# Designing an antibody Fv against a STAS domain protein

The target is a STAS domain-containing protein from Planctomycetota: MPADYPPEIVKEGQVTVVALGPEYENLDEPRLDALTEVLLQVAETASPPVVVLDLSHTLFFGSAFIEVIFRMWNRLNHRDGGRFCICGLSEYCTEVLQVTHLDKLWETYANRDEAIKALNS

Starting Fv, with heavy (HC) and light (LC) chains each numbered sequentially: VH: QVQLVESGGGSVQPGRSLRLSCEASGFTGKISVYHWVRQPPGKGLEWVSSILSLPDLIAYADSVKGRFTISRDNARNSLYLQMNSLRLEDTAFYYCAKLVIGVGEKGPLEAYWGQGTLVTVSS VL: QSVLTQPPSASGTPGQRVTISCSGSSSNIGRYYVYWYQQLPGTAPKLLIYRNDLRPSGVPDRFSGSRSGTSASLAISGLRSEDEADYYCAANDSSKKGPSVFGTGTKVTVL

Here is the predicted structure of the unmutated complex.
């Protein structure tokens, strides 16, 4: 099923940015299946495999979305030259990554511009 | 609603082993983080180990790495800490703590704590 | 330093204000949220303050927290006998693998 609210996907130099819109303020179960398909397709097909996940419009996510992020990251890591980071985390989502230790696994940046600079360097 | 009950504490000589258990009830969500935190009698708190339930990411304090092993059994809602090569400085109350991650919560990511189990290592 | 330093004790009479300092470093309090735990005698720690200065539901507003630079502070206003407990600060630390380093603890006595 296609996502009701597809993410914005743009390429900035060598970096593919996937940005979730305001419709994903709360990432809950009804929307995740279709979104997951899109996000994993980006992780499989981005060329080069250098991806930023922009969550600047997302205030809350839970365990189901954390699994999706992990699957994206894992697929990118299995590709030659694969790189992945997250930007625009809310205070709540930042705390989620800290308490799960995923902040020590995934690099995060305040905004898209900083993430793109980091991945282009 | 979440309740955690530790067991398996006791008195042992240095170099021996113990296995602690923590049984959890009231599970919601698929991802949670379990922690073991210890507190020597009359002293402060010290983090020991953590396990993230999905994926199984594990971390240990340097003081226990190589001697302690954290694990879990989702079918039994149980968390374990295998403690090998115990030392005098491992004497402490051992608490399990669990953080449950949900969608849409604006309050704290609450850690639920058990009541602790005492491990005494003495010759 | 991998430990958050607190005074070992603090005291006051009922109704007074008691403050507890928590001194850290740029690798912990300087970068990460501070949490405070209350531990009543013979019980497990209970979350009192999260994200530097927020209270969970059920925690009275006479408990307040703050963070400045690499230090944090817990204040208890209107001190009551039931506040007699040990208090711990906690924060993540970029130099450590665990979710938290804990403060050395402060025993609050109500005179």
């Amino acid at each position: 099923m296609p996502a009701d609210y597809p993410p914005e996907i743009v390429k900035e130099g060598q970096v593919t940015v996937v940005a979730l819109g305001p419709e994903y303020e709360n990432l809950d179960e009804p929307r995740l299946d279709a979104l997951t398909e899109v996000l994993l397709q980006v992780a499989e097909t981005a060329s080069p495999p250098v991806v930023v996940l922009d969550l600047s419009h997302t205030l809350f996510f839970g365990s189901a979305f954390i699994e999706v992020i992990f699957r994206m990251w894992n697929r990118l890591n299995h590709r030659d030259g694969g790189r992945f980071c997250i930007c625009g985390l809310s205070e709540y989502c930042t705390e989620v990554l800290q308490v799960t230790h995923l902040d020590k696994l995934w690099e995060t940046y305040a905004n898209r511009d900083e993430a793109i600079k980091a991945l282009n360097s | 609603q979440v309740q955690l009950v530790e067991s398996g504490g006791g008195s042992v000589q240095p170099g021996r082993s113990l296995r602690l258990s923590c049984e959890a009830s009231g599970f919601t969500g698929k991802i949670s983080v379990y922690h073991w935190v210890r507190q020597p009698p009359g002293k402060g708190l010290e983090w020991v180990s953590s396990i993230l339930s999905l994926p199984d990411l594990i971390a240990y304090a340097d003081s226990v790495k190589g001697r302690f092993t954290i694990s879990r059994d989702n079918a039994r809602n149980s968390l374990y800490l295998q403690m090998n090569s115990l030392r005098l400085e491992d004497t402490a109350f051992y608490y399990c703590a669990k953080l449950v991650i949900g969608v849409g919560e604006k309050g704290p990511l609450e850690a639920y704590w058990g009541q602790g189990t005492l491990v005494t290592v003495s010759s | 330093q991998s430990v958050l330093t607190q005074p070992p004790s603090a005291s006051g009479t009922p109704g007074q204000r008691v403050t507890i300092s928590c001194s850290g470093s740029s690798s912990n309090i300087g970068r990460y949220y501070v949490y405070w735990y209350q531990q009543l005698p013979g019980t497990a720690p209970k979350l009192l303050i999260y994200r530097n200065d927020l209270r969970p539901s059920g925690v009275p507003d006479r408990f307040s927290g703050s963070r400045s630079g690499t230090s944090a502070s817990l204040a208890i206003s209107g001190l009551r006998s039931e506040d007699e407990a040990d208090y711990y600060c906690a924060a993540n630390d970029s130099s450590k693998k665990g979710p938290s380093v804990f403060g050395t603890g402060t025993k609050v006595t109500v005179l």

All structures and binding effects here are computed, not measured.

## Variant 1

Consider lysine in place of LC Arg51, in CDR-L2. It is predicted to hurt binding. The arginine lies against target Glu91, Tyr92 and Glu95, forming a salt bridge with Glu95, whereas the variant cannot be placed reliably. Lysine keeps the charge, so arginine's broad guanidinium group may be what suits this acidic helix.

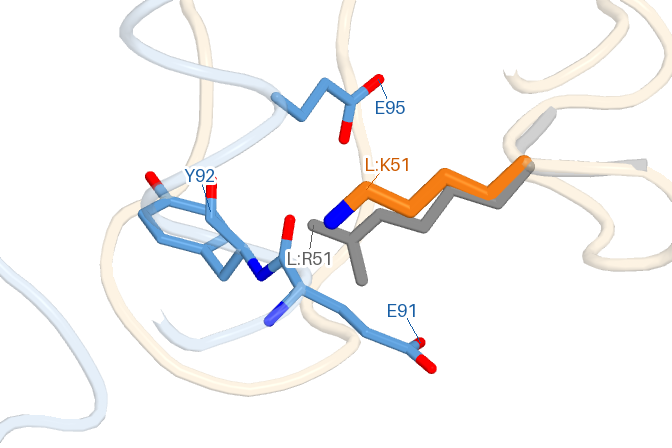
Lysine (orange) in place of LC Arg51 (gray), overlaid on the earlier pose beside target Glu91, Tyr92 and Glu95 (blue). Only one of the repeated predictions is pictured each time, with dashes for its possible hydrogen bonds; the text follows the consensus of the predictions, so the two can differ.

## Variant 2

Aspartate in place of HC Leu109, in CDR-H3, together with asparagine in place of LC Arg51, makes the modelled Fv bind worse. The leucine covers target Tyr92, Glu95, Val96 and Val99; the variant's pose is uncertain. Adding a negative charge near Glu95 and removing its positive partner could each be responsible.

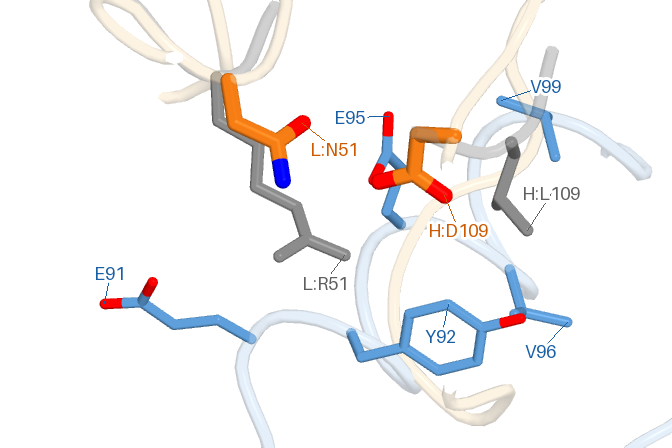
Aspartate at HC 109 and asparagine at LC 51, overlaid on the earlier pose near target Glu91, Tyr92, Glu95, Val96 and Val99.

## Variant 3

What tyrosine in place of HC Leu109 produces is weaker predicted binding. Again no dependable pose emerges. The site may favor a compact, nonpolar side chain over a bulky ring. The starting Fv remains the best design so far.

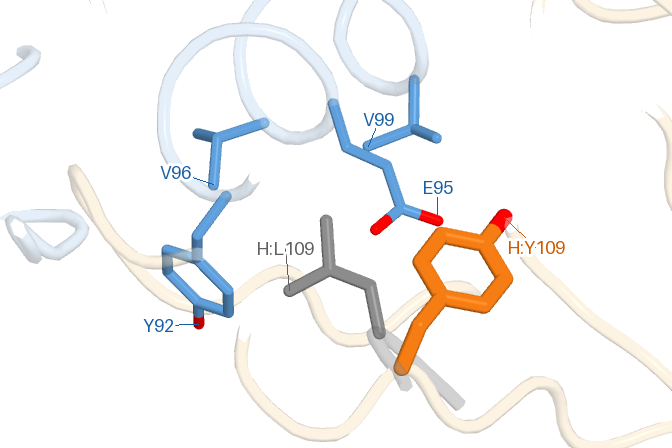
Tyrosine in place of HC Leu109, overlaid on the earlier pose near target Tyr92, Glu95, Val96 and Val99.

## Variant 4

Take asparagine in place of LC Gly98, in CDR-L3. It greatly helps predicted binding and is carried forward. The glycine backbone hydrogen-bonds to target Lys104, yet asparagine makes no persistent contact.

Elsewhere, HC Ile101 gains target Tyr92 and Val99, and LC Arg51 forms a salt bridge with target Glu91. HC Leu109 loses target Val99, while LC Asn92 and LC Lys96 lose hydrogen bonds to target Lys104. Replacing a flexible glycine may reshape the loop and reseat the Fv.

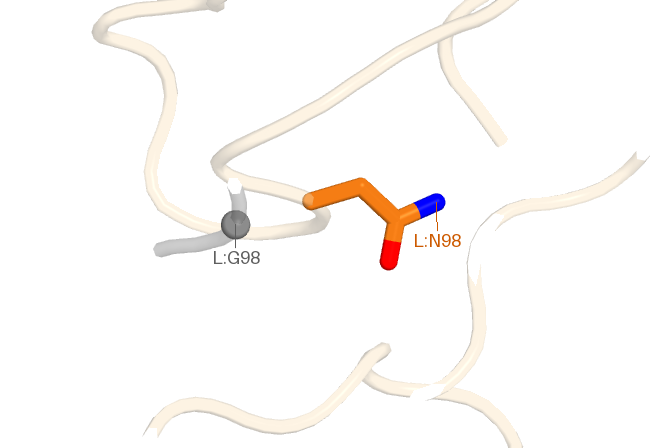
Asparagine in place of LC Gly98, with the old binder overlaid on the new pose and no target residue close enough to draw.

## Variant 5

Tyrosine in place of LC Asp93, also in CDR-L3, makes the Fv bind worse in the prediction. The aspartate only grazes target Lys104. Tyrosine gains a backbone hydrogen bond to it, while HC Ile31 loses target Gly62. These small shifts do not clearly explain the decline.

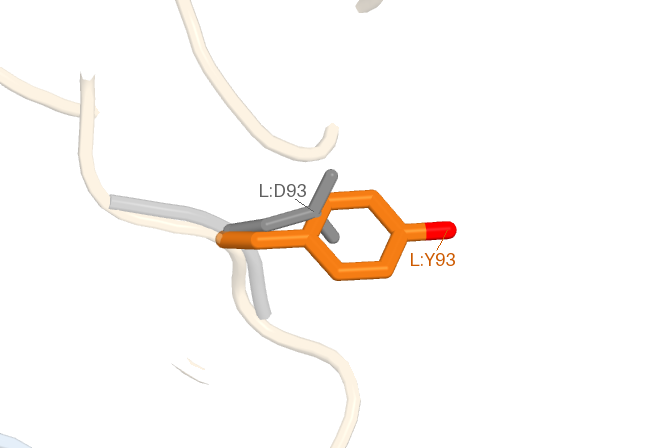
Tyrosine in place of LC Asp93, with no target residue close enough to draw.

## Variant 6

Alanine in place of HC Ile31, in CDR-H1, and lysine in place of LC Tyr33, in CDR-L1, together produce much weaker predicted binding. The isoleucine touches target Gly62, Ser63 and Ile66; alanine retains only Ser63, adding a backbone hydrogen bond. The tyrosine covers target Thr94, Glu95 and Gln98; lysine instead forms salt bridges with Glu91 and Glu95. Contacts also shift around CDR-H3. The new charge pairs apparently cannot offset the lost packing, though neither replacement is isolated.

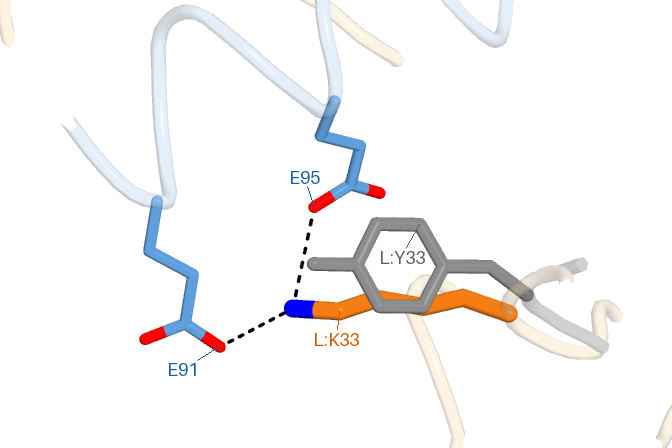
Lysine in place of LC Tyr33 near target Glu91 and Glu95, with the old binder overlaid on the new pose.

## Variant 7

Now consider threonine in place of LC Tyr33 alone. It is predicted to hurt binding severely. The tyrosine spans three target residues and hydrogen-bonds through its backbone to target Gln98, whereas the variant has no trustworthy pose. Threonine is probably too short to cover this surface.

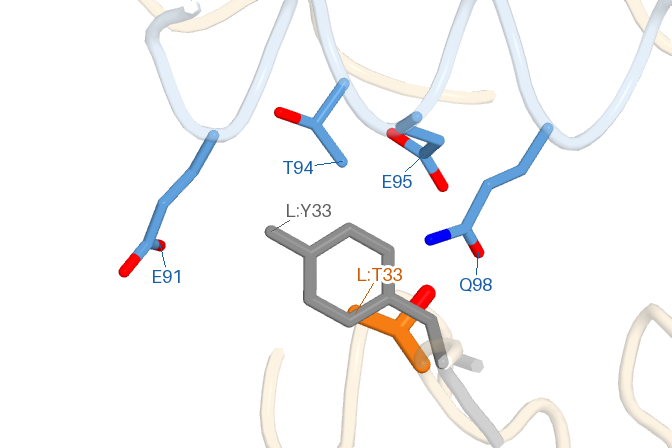
Threonine in place of LC Tyr33, overlaid on the earlier pose near target Glu91, Thr94, Glu95 and Gln98.

## Variant 8

Threonine in place of HC Ile101, in CDR-H3, makes the modelled Fv bind worse. Isoleucine reaches target Tyr92, Val96 and Val99, but threonine keeps only Val96. LC Arg51 also loses its salt bridge to target Glu91. A smaller, more polar residue seems poorly matched to this hydrophobic patch.

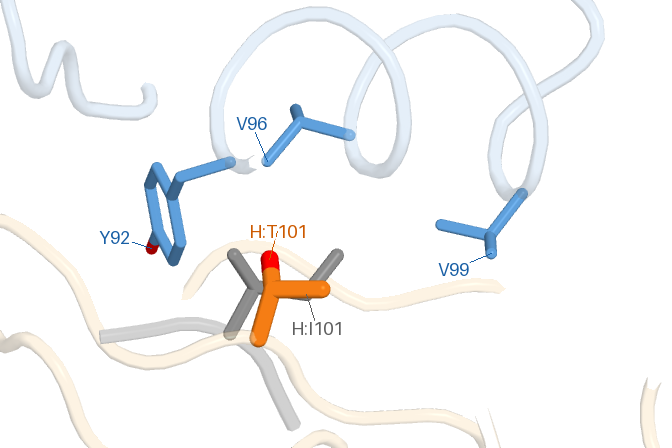
Threonine in place of HC Ile101, near target Tyr92, Val96 and Val99.

## Variant 9

What phenylalanine in place of LC Tyr33 produces is tighter predicted binding, giving the best design so far. The ring keeps tyrosine's contacts with target Thr94, Glu95 and Gln98, and adds Glu91. HC Val103 gains target Asp28, although HC Lys106 loses target Phe60 and LC Arg51 loses its salt bridge to target Glu91. The ring, rather than the hydroxyl, appears to be what this site needs.

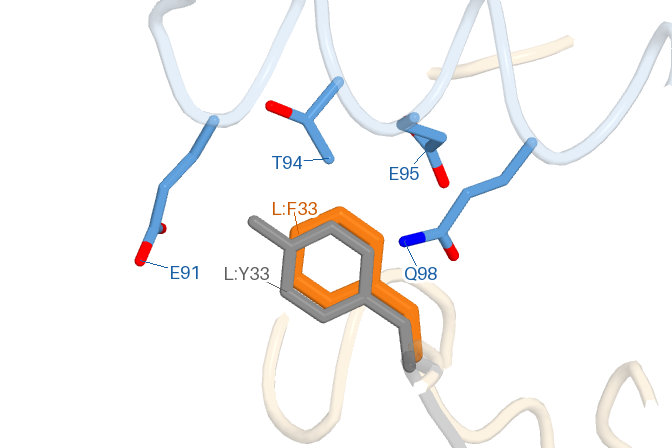
Phenylalanine in place of LC Tyr33, near target Glu91, Thr94, Glu95 and Gln98.

## Variant 10

Take serine in place of neighboring LC Tyr32. It is expected to hurt binding. Tyrosine rests against target Gln98, which serine scarcely reaches, so lost surface contact may contribute.

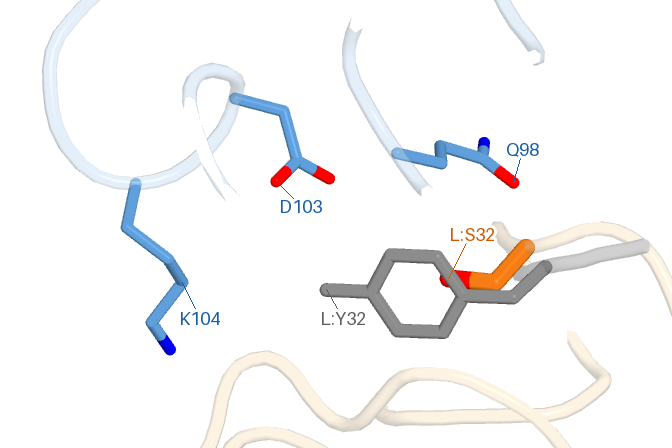
Serine in place of LC Tyr32, near target Gln98, Asp103 and Lys104.

## Variant 11

Phenylalanine in place of HC Ile101, with aspartate in place of HC Val103, makes the modelled Fv bind better. Both CDR-H3 replacements are kept. Isoleucine here touches target Val96 and Val99, and phenylalanine adds Tyr92 and Glu95. Valine contacts target Asp28, Phe61 and Gly62, whereas aspartate has no lasting partner.

HC Glu105 now meets target Gly62 and takes over from HC Gly102 in forming a backbone hydrogen bond to target Tyr92. HC Val33 gains target Val99. Either broader packing or a rearranged loop could explain the gain.

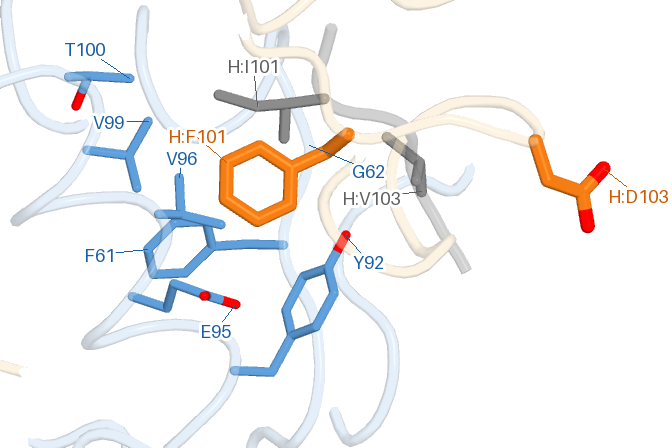
Phenylalanine at HC 101 and aspartate at HC 103, near target Phe61, Gly62, Tyr92, Glu95, Val96 and Val99.

## Variant 12

What phenylalanine in place of LC Tyr32 produces is much weaker predicted binding. Both rings contact target Gln98, although HC Gly107 loses a backbone hydrogen bond to target Tyr92. The contacts hardly explain so large a drop. Together with the serine result, it suggests that both ring and hydroxyl matter here.

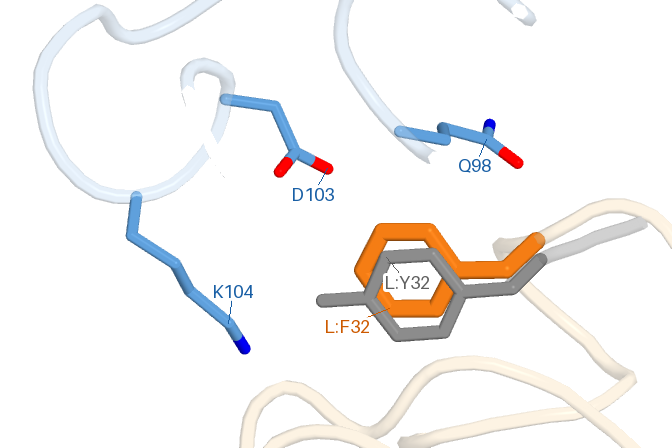
Phenylalanine in place of LC Tyr32, near target Gln98, Asp103 and Lys104.

## Variant 13

Consider arginine in place of HC Leu109. It sharply hurts predicted binding. Leucine's packing against target Glu95 and Val99 gives way to a salt bridge with Glu95. HC Glu105 and HC Lys106 lose backbone hydrogen bonds to target Tyr92, while HC Gly102 regains one. As with aspartate and tyrosine, a more polar side chain seems to fit poorly.

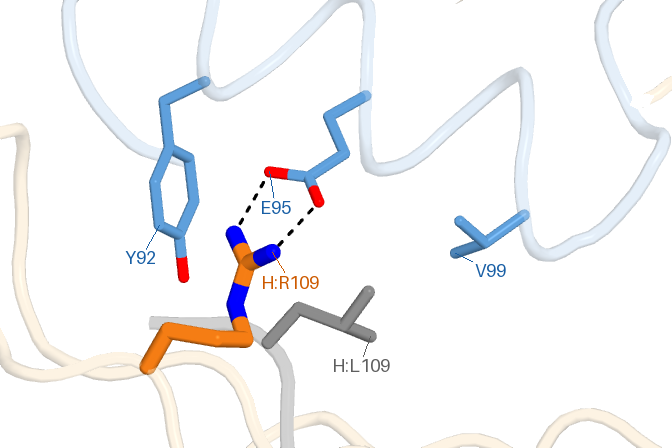
Arginine in place of HC Leu109, near target Tyr92, Glu95 and Val99.

## Variant 14

Leucine in place of HC Phe101 makes the Fv bind worse in the prediction. Of the ring's partners, target Tyr92, Glu95, Val96 and Val99, leucine keeps only Val99. HC Val33, HC Glu105 and HC Lys106 also lose contacts. Hydrophobicity alone seems insufficient, and the ring's breadth probably matters.

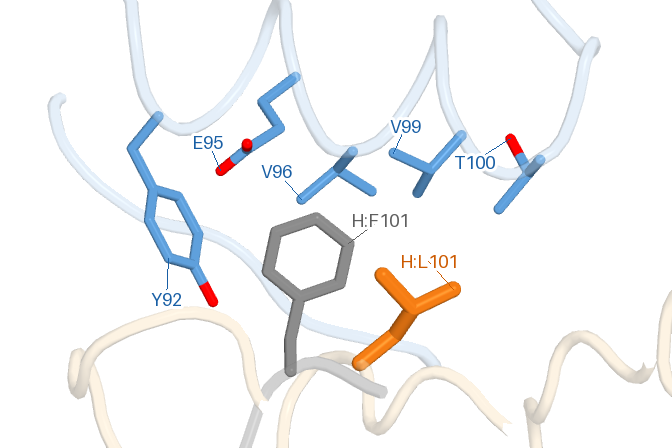
Leucine in place of HC Phe101, near target Tyr92, Glu95, Val96, Val99 and Thr100.

## The final design

Variant 11 is the best overall, with a confidently modelled interface and far stronger predicted binding than the starting Fv. It carries LC Phe33, LC Asn98, HC Phe101 and HC Asp103.

Final sequence: VH: QVQLVESGGGSVQPGRSLRLSCEASGFTGKISVYHWVRQPPGKGLEWVSSILSLPDLIAYADSVKGRFTISRDNARNSLYLQMNSLRLEDTAFYYCAKLVFGDGEKGPLEAYWGQGTLVTVSS VL: QSVLTQPPSASGTPGQRVTISCSGSSSNIGRYFVYWYQQLPGTAPKLLIYRNDLRPSGVPDRFSGSRSGTSASLAISGLRSEDEADYYCAANDSSKKNPSVFGTGTKVTVL

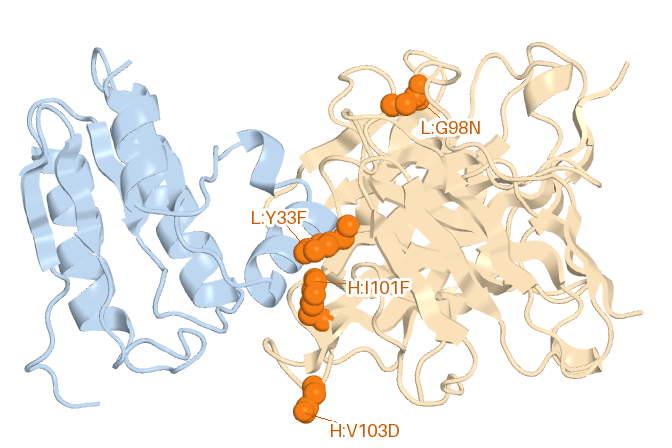
The final complex, with the target pale blue, the binder pale orange and the replaced side chains as orange spheres.

## What this target wants

The predicted interface centers on the target's helical stretch from Glu91 to Thr100. For target Tyr92, Val96 and Val99, the predictions favor a broad hydrophobic ring at HC 101, with leucine alongside at HC 109. Around target Glu95 and Gln98, they favor arginine at LC 51, phenylalanine at LC 33 and tyrosine at LC 32. They also favor asparagine over glycine at LC 98, probably for loop shape. HC Ile31 and the CDR-H2 leucines add nonpolar contacts, though none is tested alone.

The predictions disfavor shrinking the packing side chains, removing the hydroxyl of LC Tyr32, and trading packing for salt bridges to target Glu95.